Engineer: The target is a cytochrome c domain-containing protein from a Nitrospirota bacterium: MKKLMFGLVLMLCFSFTASADDVKNGEAIFHKKCKACHRLTDGTKVGPGLLGVTKRRSMEWLHRWLQNPKGMIKSGDPIAVALKKKYKKTMRKLKEMQTEQNRKDIIAFLKQNDSAL

The starting design is an 87-residue minibinder: STIEERRERLREIFARIKKSGSDKDELKELYKLMLEFIKAFGKERGEDKDDVDRDIKILEKFVRRVLRKGNRRTLEDFLDYVEMFLY

Co-folded model of the target and the binder:
């Protein structure tokens, strides 16, 4: 069957089209939208300090949380519910966080902040 | 005036305070105008009442802290929160 060989070649041609994460874009989003409520240290402002957050939370959890914090609380996610109980506030759903690449970029920036831990 | 006209007026006040500092009367005026802006913007965008109320409570917390303590950190925290809405 000659048809199976063509399918394999097409799969290999697309294997490396993923964009690199942009720490500079992540930093810009943080300064514009996040620093008002969060410190990059362990200190509380409106919400928790973000030092170590990429060590405490999975990447999948961070993507879901950044995209729709209120939805995660309503779904009964134990970490999201505990955050609401502790801080008495729901984190804002941001337009910037509806783009997967922007979420990847902010997470990359937060990983850089955590790199000495 | 339109939401964008209100935002531009607020940007002018914000920029002056950030550059030169402020007295308590200017901070109270910025707070009052920001309160009106958050309400008007939330109404125009159809935001949930609970989300608008959260934003107002946080604004009030920051302005009360800067009016009480008056130090650089409390001013910067208040201005960071205002800036988030303006830019």
């Amino acid at each position: 069957m000659k048809k199976l060989m063509f399918g394999l070649v097409l799969m290999l041609c697309f294997s490396f089209t993923a964009s690199a994460d942009d720490v500079k874009n992540g930093e810009a989003i943080f300064h514009k939208k996040c620093k008002a409520c969060h410190r990059l240290t362990d200190g509380t402002k409106v919400g928790p300090g973000l030092l170590g957050v990429t060590k405490r939370r999975s990447m999948e959890w961070l993507h879901r949380w950044l995209q729709n914090p209120k939805g995660m609380i309503k779904s009964g996610d134990p970490i999201a519910v505990a955050l609401k109980k502790k801080y008495k506030k729901t984190m804002r759903k941001l337009k910037e966080m509806q783009t997967e690449q922007n979420r990847k970029d902010i997470i990359a920036f937060l990983k850089q902040n955590d790199s000495a831990l | 005036s339109t939401i964008e006209e209100r935002r531009e007026r607020l940007r002018e006040i914000f920029a002056r305070i950030k550059k030169s500092g402020s007295d308590k009367d200017e901070l109270k005026e910025l707070y009052k105008l920001m309160l009106e802006f958050i309400k008007a913007f939330g109404k125009e965008r159809g935001e949930d009442k609970d989300d608008v109320d959260r934003d107002i409570k946080i604004l009030e917390k920051f302005v009360r802290r800067v009016l009480r303590k008056g130090n650089r950190r409390t001013l910067e925290d208040f201005l960071d929160y205002v800036e988030m809405f303006l830019y």

How does it sit?

Analyst: All structures and effects here come from computation, not experiment. The binder faces a lysine- and arginine-rich surface with helices 3 and 4. Its D48 and D51 form salt bridges with target K70, D55 with R92, D77 with R39 and K45, and D80 with K35 and K45. Binder I58 and F62 rest against target V46, and Y81 and M84 against A36.

Engineer: Is predicted binding worse or better with D to G at position 55?

Analyst: Far worse. No reliable pose emerges. Glycine removes helix 3's salt bridge to target R92 and tends to destabilize helices; either could explain it.

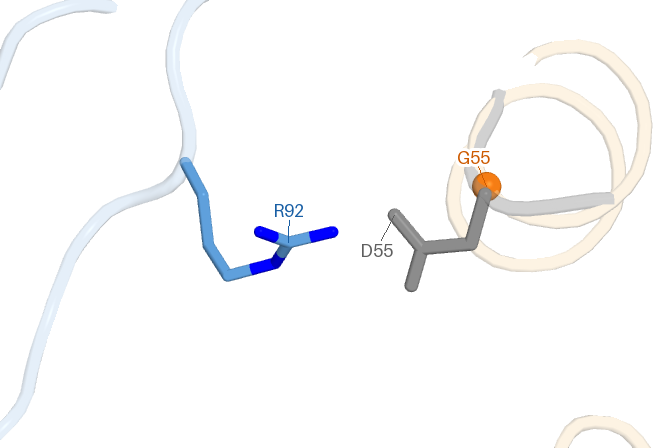
D to G at position 55 near target R92, overlaid on the earlier pose, with the old side chain gray, the new orange and target residues blue. Only one of the repeated predictions is pictured each time, with dashes for its possible hydrogen bonds; some don't hold up in repeat predictions, and the text doesn't count them.

Engineer: After D to E at position 25 and E to Q at 83, is the binder predicted to attach better?

Analyst: Yes, better, and this becomes the current lead. Binder E83 only grazed target K35, whereas Q83, whose amide can donate a hydrogen bond, bonds to the backbone of target H31. Position 25 makes no lasting contact, so Q83 is the likelier cause, though it isn't isolated.

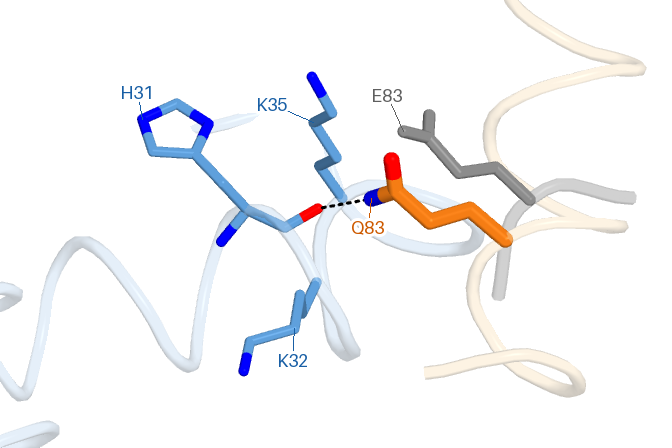
E to Q at position 83, with target H31, K32 and K35.

Engineer: What follows from E to D at position 47, R to Y at 73, M to K at 84 and F to Y at 85?

Analyst: Predicted binding becomes much weaker, with no dependable pose. Binder M84 and F85 both lay against target R92, so a lysine at 84 might be repelled, but no single substitution can be blamed.

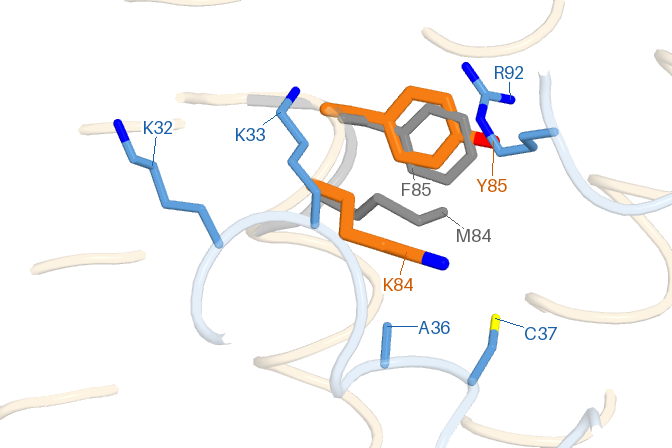
M to K at position 84 and F to Y at 85, overlaid on the earlier pose, with target K33, A36 and R92.

Engineer: Is the mutant with R to Q at position 54 a downgrade?

Analyst: No, a predicted upgrade, and now the current lead. Binder R54 hydrogen-bonded to the backbone of target T90 but put positive charge beside R92. Glutamine keeps that bond and leans on target K89, while presumably relieving the repulsion.

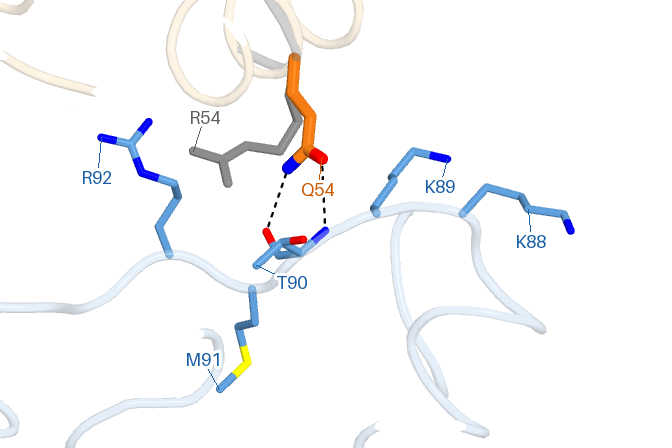
R to Q at position 54, with target K89, T90 and R92.

Engineer: Is binding worse or better with R to E at position 9, D to M at 51, V to Y at 63 and L to M at 67?

Analyst: Neither; the prediction hardly moves. Binder M51 gives up the salt bridge to target K70 and lies against T90 and R92, possibly an even trade. The other positions stay off the interface.

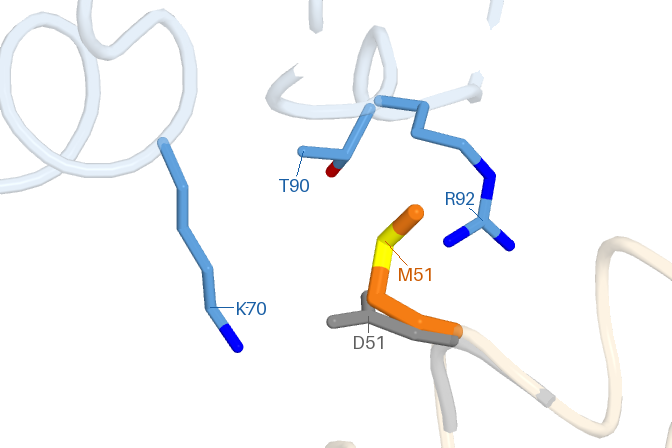
D to M at position 51, with target K70, T90 and R92.

Engineer: Does the binder attach better after R to K at position 11?

Analyst: No, it is modelled about as before. This helix 1 position keeps its charge, and neither side chain engages the target.

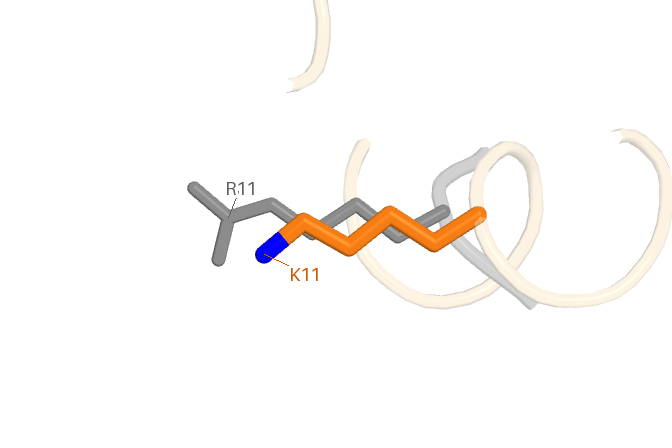
R to K at position 11, with no target residue close enough to draw.

Engineer: What consequence does K to R at position 18 have?

Analyst: Essentially none for predicted binding. This helix 1 site also lacks stable target contact, although binder D55 now nestles against target R92.

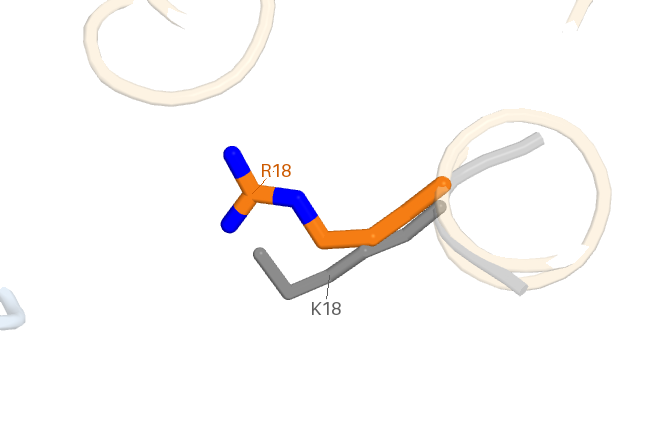
K to R at position 18, with no target residue near enough to show.

Engineer: Are F to L at position 62 and Y to M at 87 a downgrade?

Analyst: Yes, a predicted downgrade. The binder's F62 ring covered target K45 and V46, a contact the smaller leucine loses, while M87 still meets target K32. The links from binder E47 to R92 and Q83 to H31 also go. Lost packing at 62 is a plausible cause.

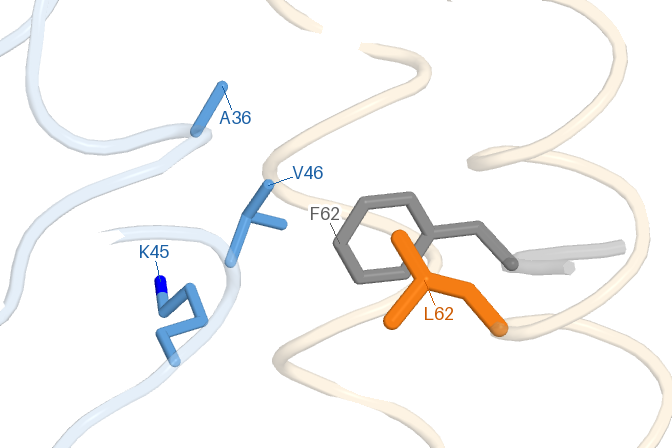
F to L at position 62, with target A36, K45 and V46.

Engineer: Is binding worse or better with D to M at position 51 and E to D at 76?

Analyst: Neither, by prediction. Binder M51 again exchanges the bridge to target K70 for packing against T90 and R92, and position 76 holds no contact.

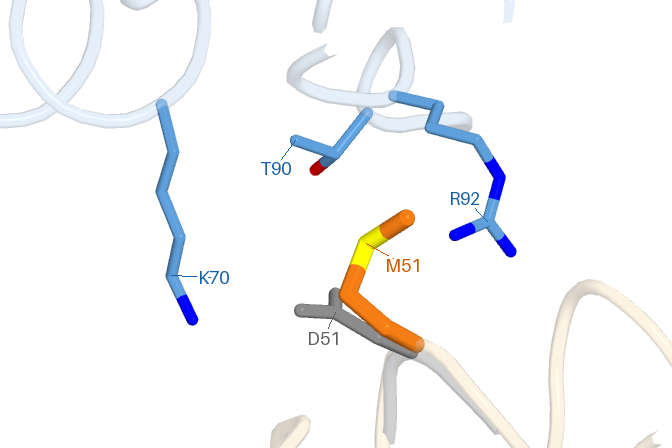
D to M at position 51, beside target K70, T90 and R92.

Engineer: Does it attach better after D to S at position 51, D to T at 55, I to E at 58 and Q to S at 83?

Analyst: No, far less well in the prediction, which finds no convincing pose. The acids that paired with target K70 and R92 disappear, a charge replaces the isoleucine against target V46, and serine may be too short to reach H31. Any could contribute.

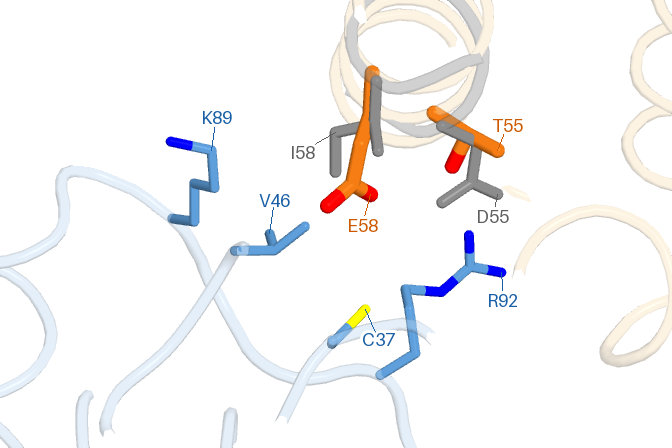
I to E at position 58 and D to T at 55, overlaid on the earlier pose, with target V46, K89 and R92.

Engineer: What follows from E to D at position 47, D to S at 55, D to Q at 77 and M to F at 84?

Analyst: Predicted binding weakens greatly, and the pose is uncertain. Both binder partners of target R92, E47 and D55, change, the acid facing K45 goes, and a rigid ring replaces methionine against K33 and A36. Every mutant so far without D55 has lost its pose.

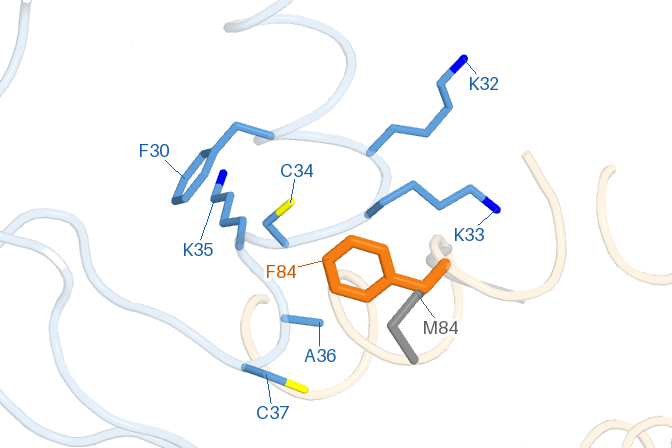
M to F at position 84, overlaid on the earlier pose, with target K33, K35 and A36.

Engineer: Are E to D at position 76 and M to A at 84 a downgrade?

Analyst: Yes, a predicted one. Binder A84 keeps the backbone hydrogen bond to target K33 but loses methionine's packing against K33 and A36. D76 appeared harmless earlier, which points toward the shortened side chain at 84.

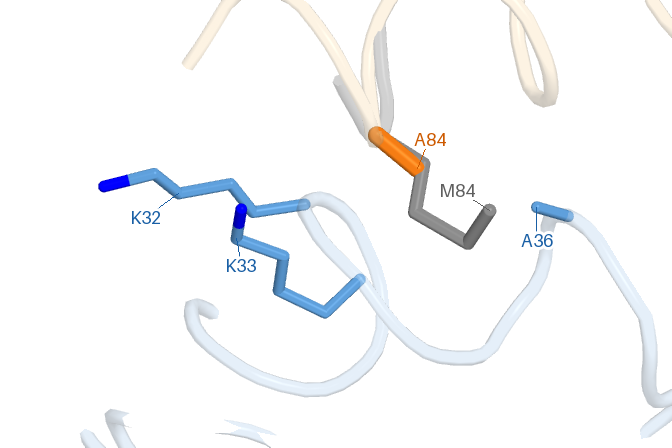
M to A at position 84, with target K32, K33 and A36.

Engineer: Is binding worse or better with L to K at position 33, F to L at 41, R to E at 45 and D to M at 51?

Analyst: Better, by prediction, and all four enter the current lead. Binder M51 again trades target K70 for T90 and R92, and binder D77 recovers an earlier bridge to target R39. However, earlier M51 mutants gained nothing, and the other substitutions, in helix 2, make no lasting target contact, so the cause remains unclear.

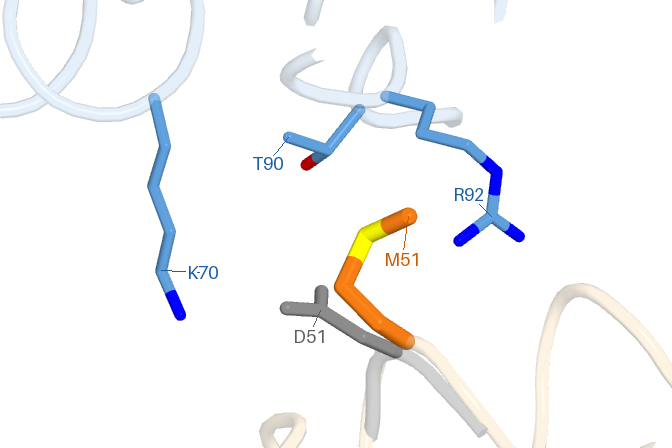
D to M at position 51, near target K70, T90 and R92.

Engineer: Does it attach better after R to K at position 11, F to L at 14, K to S at 57 and M to K at 84?

Analyst: No, it is predicted to attach much less well. Only position 84 meets the target. Lysine there loses the packing against target K33 and brings positive charge near R92, a likely penalty, though the other substitutions might disturb the fold.

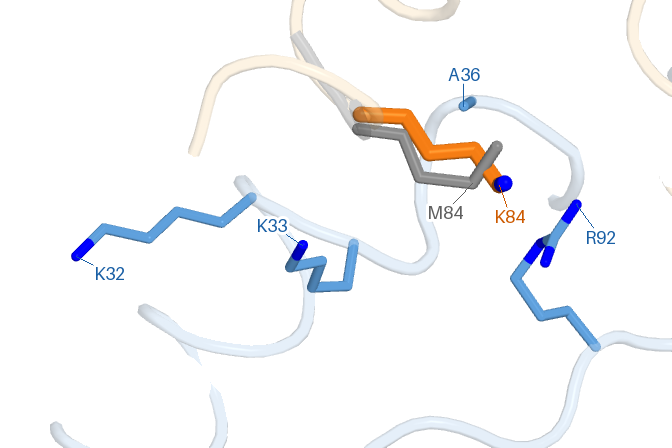
M to K at position 84, with target K33, A36 and R92.

Engineer: What does R to Y at position 73 do alone?

Analyst: Predicted binding is about unchanged. Tyrosine removes the like charge near target R39 but makes no contact of its own. That repulsion apparently costs little.

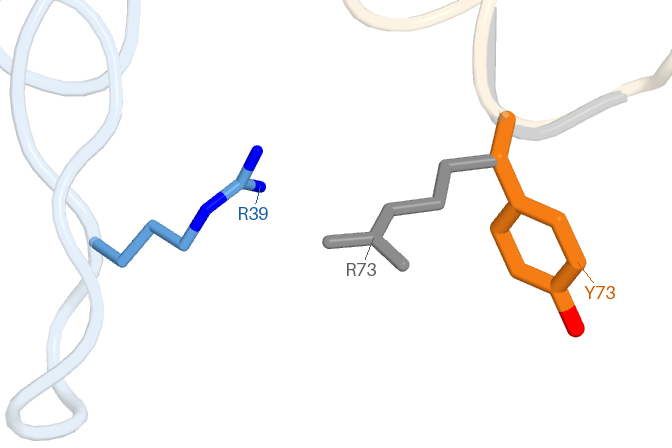
R to Y at position 73, with target R39.

Engineer: Are I to Y at position 58 and Y to F at 87 a downgrade?

Analyst: Yes, in the prediction. Binder Y58 still lies against target V46 and K89, even adding a hydrogen bond to K89, and F87 stays on target K32. But binder D77 loses target R39, and Y81 loses C37. The bulkier ring at 58 may shift the fit.

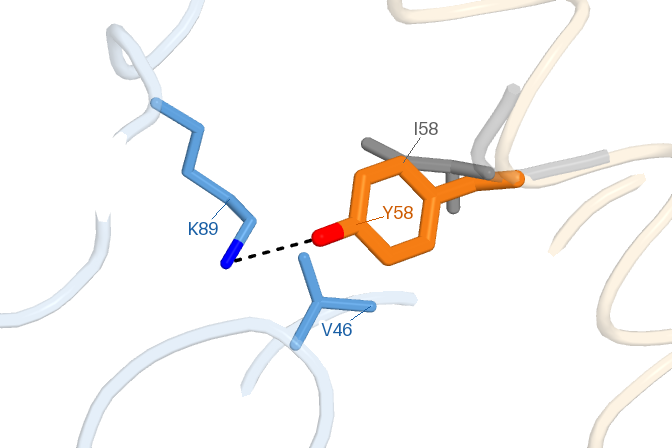
I to Y at position 58, with target V46 and K89.

Engineer: Is binding worse or better with Y to W at position 81 and M to K at 84?

Analyst: Far worse, as modelled. Binder W81 keeps target C37 and adds A36, but K84 loses its hold on target K33 and again sits near R92. Binder Y87 also leaves target K32. Every K84 mutant has fared very poorly, making lysine the main suspect.

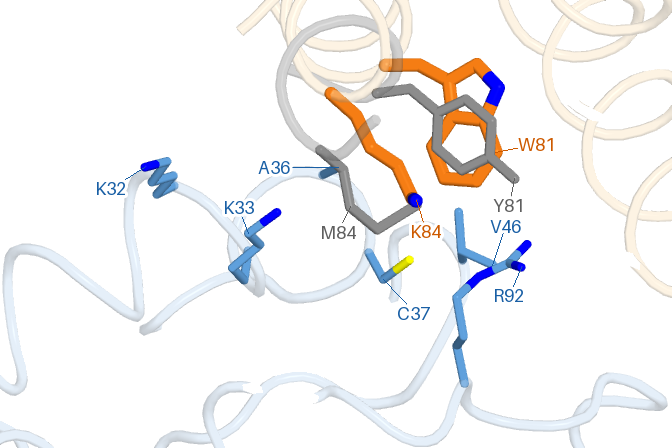
M to K at position 84 and Y to W at 81, with target K33, A36, C37 and R92.

Engineer: Does it attach better after D to Y at position 77?

Analyst: No, the prediction is about as before. The salt bridges to target R39 and K45 go, but tyrosine hydrogen-bonds to R39 and still lies along K45, which may compensate.

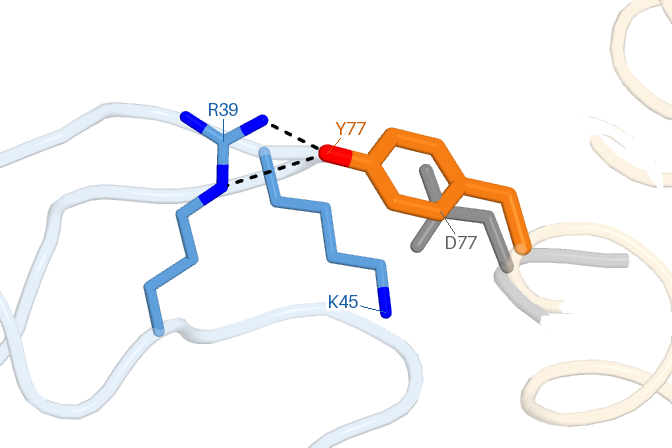
D to Y at position 77, with target R39 and K45.

Engineer: What follows from Q to M at position 54, F to Y at 62, R to F at 73 and D to S at 80?

Analyst: Predicted binding becomes much weaker. Binder M54 loses the hydrogen bond to target T90, and S80 the salt bridges to K35 and K45. Binder Y62 bonds to the backbone of target A36 but leaves K45, and F73 makes no contact. The polar losses may dominate, though none is isolated.

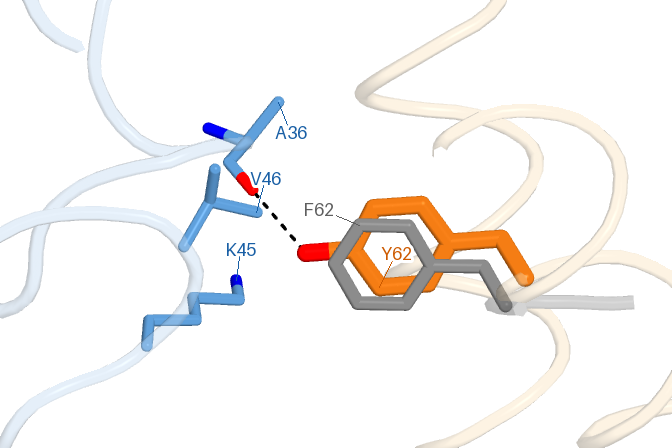
F to Y at position 62, with target A36, K45 and V46.

Engineer: Which design is best overall?

Analyst: The current lead, predicted to bind far better than the start, with a confidently modelled interface. It carries E25, K33, L41, E45, M51, Q54 and Q83: STIEERRERLREIFARIKKSGSDKEELKELYKKMLEFIKALGKEEGEDKDMVDQDIKILEKFVRRVLRKGNRRTLEDFLDYVQMFLY

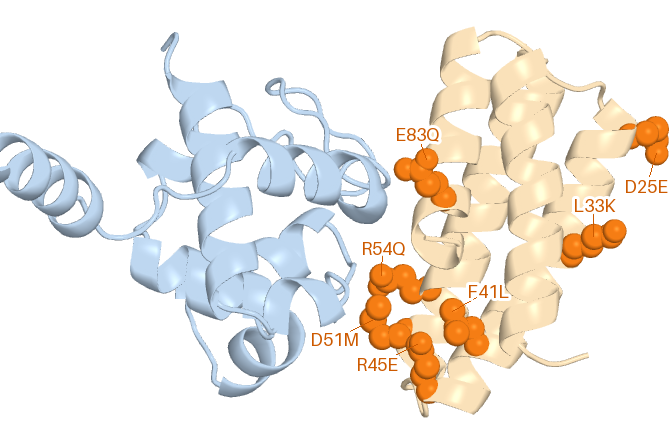
The final complex, with the target pale blue, the binder pale orange and side chains differing from the start as orange spheres.

Engineer: What does this target want from a binder?

Analyst: The predictions favor acids facing its positive charges: most clearly binder D55 at target R92, and probably D80 at K35 and K45. They favor a neutral hydrogen-bonding glutamine at 54, and probably at 83, to meet the target's backbone. They also favor well-fitted hydrophobic side chains: binder I58 and F62 on target V46, and M84 on K33 and A36, though that evidence comes from combined substitutions. Binder positions 51, 73 and 77 tolerate some change. The predictions argue against removing D55, shrinking 62 or 84, enlarging 58, and placing positive charge near target R92 from position 54 or 84.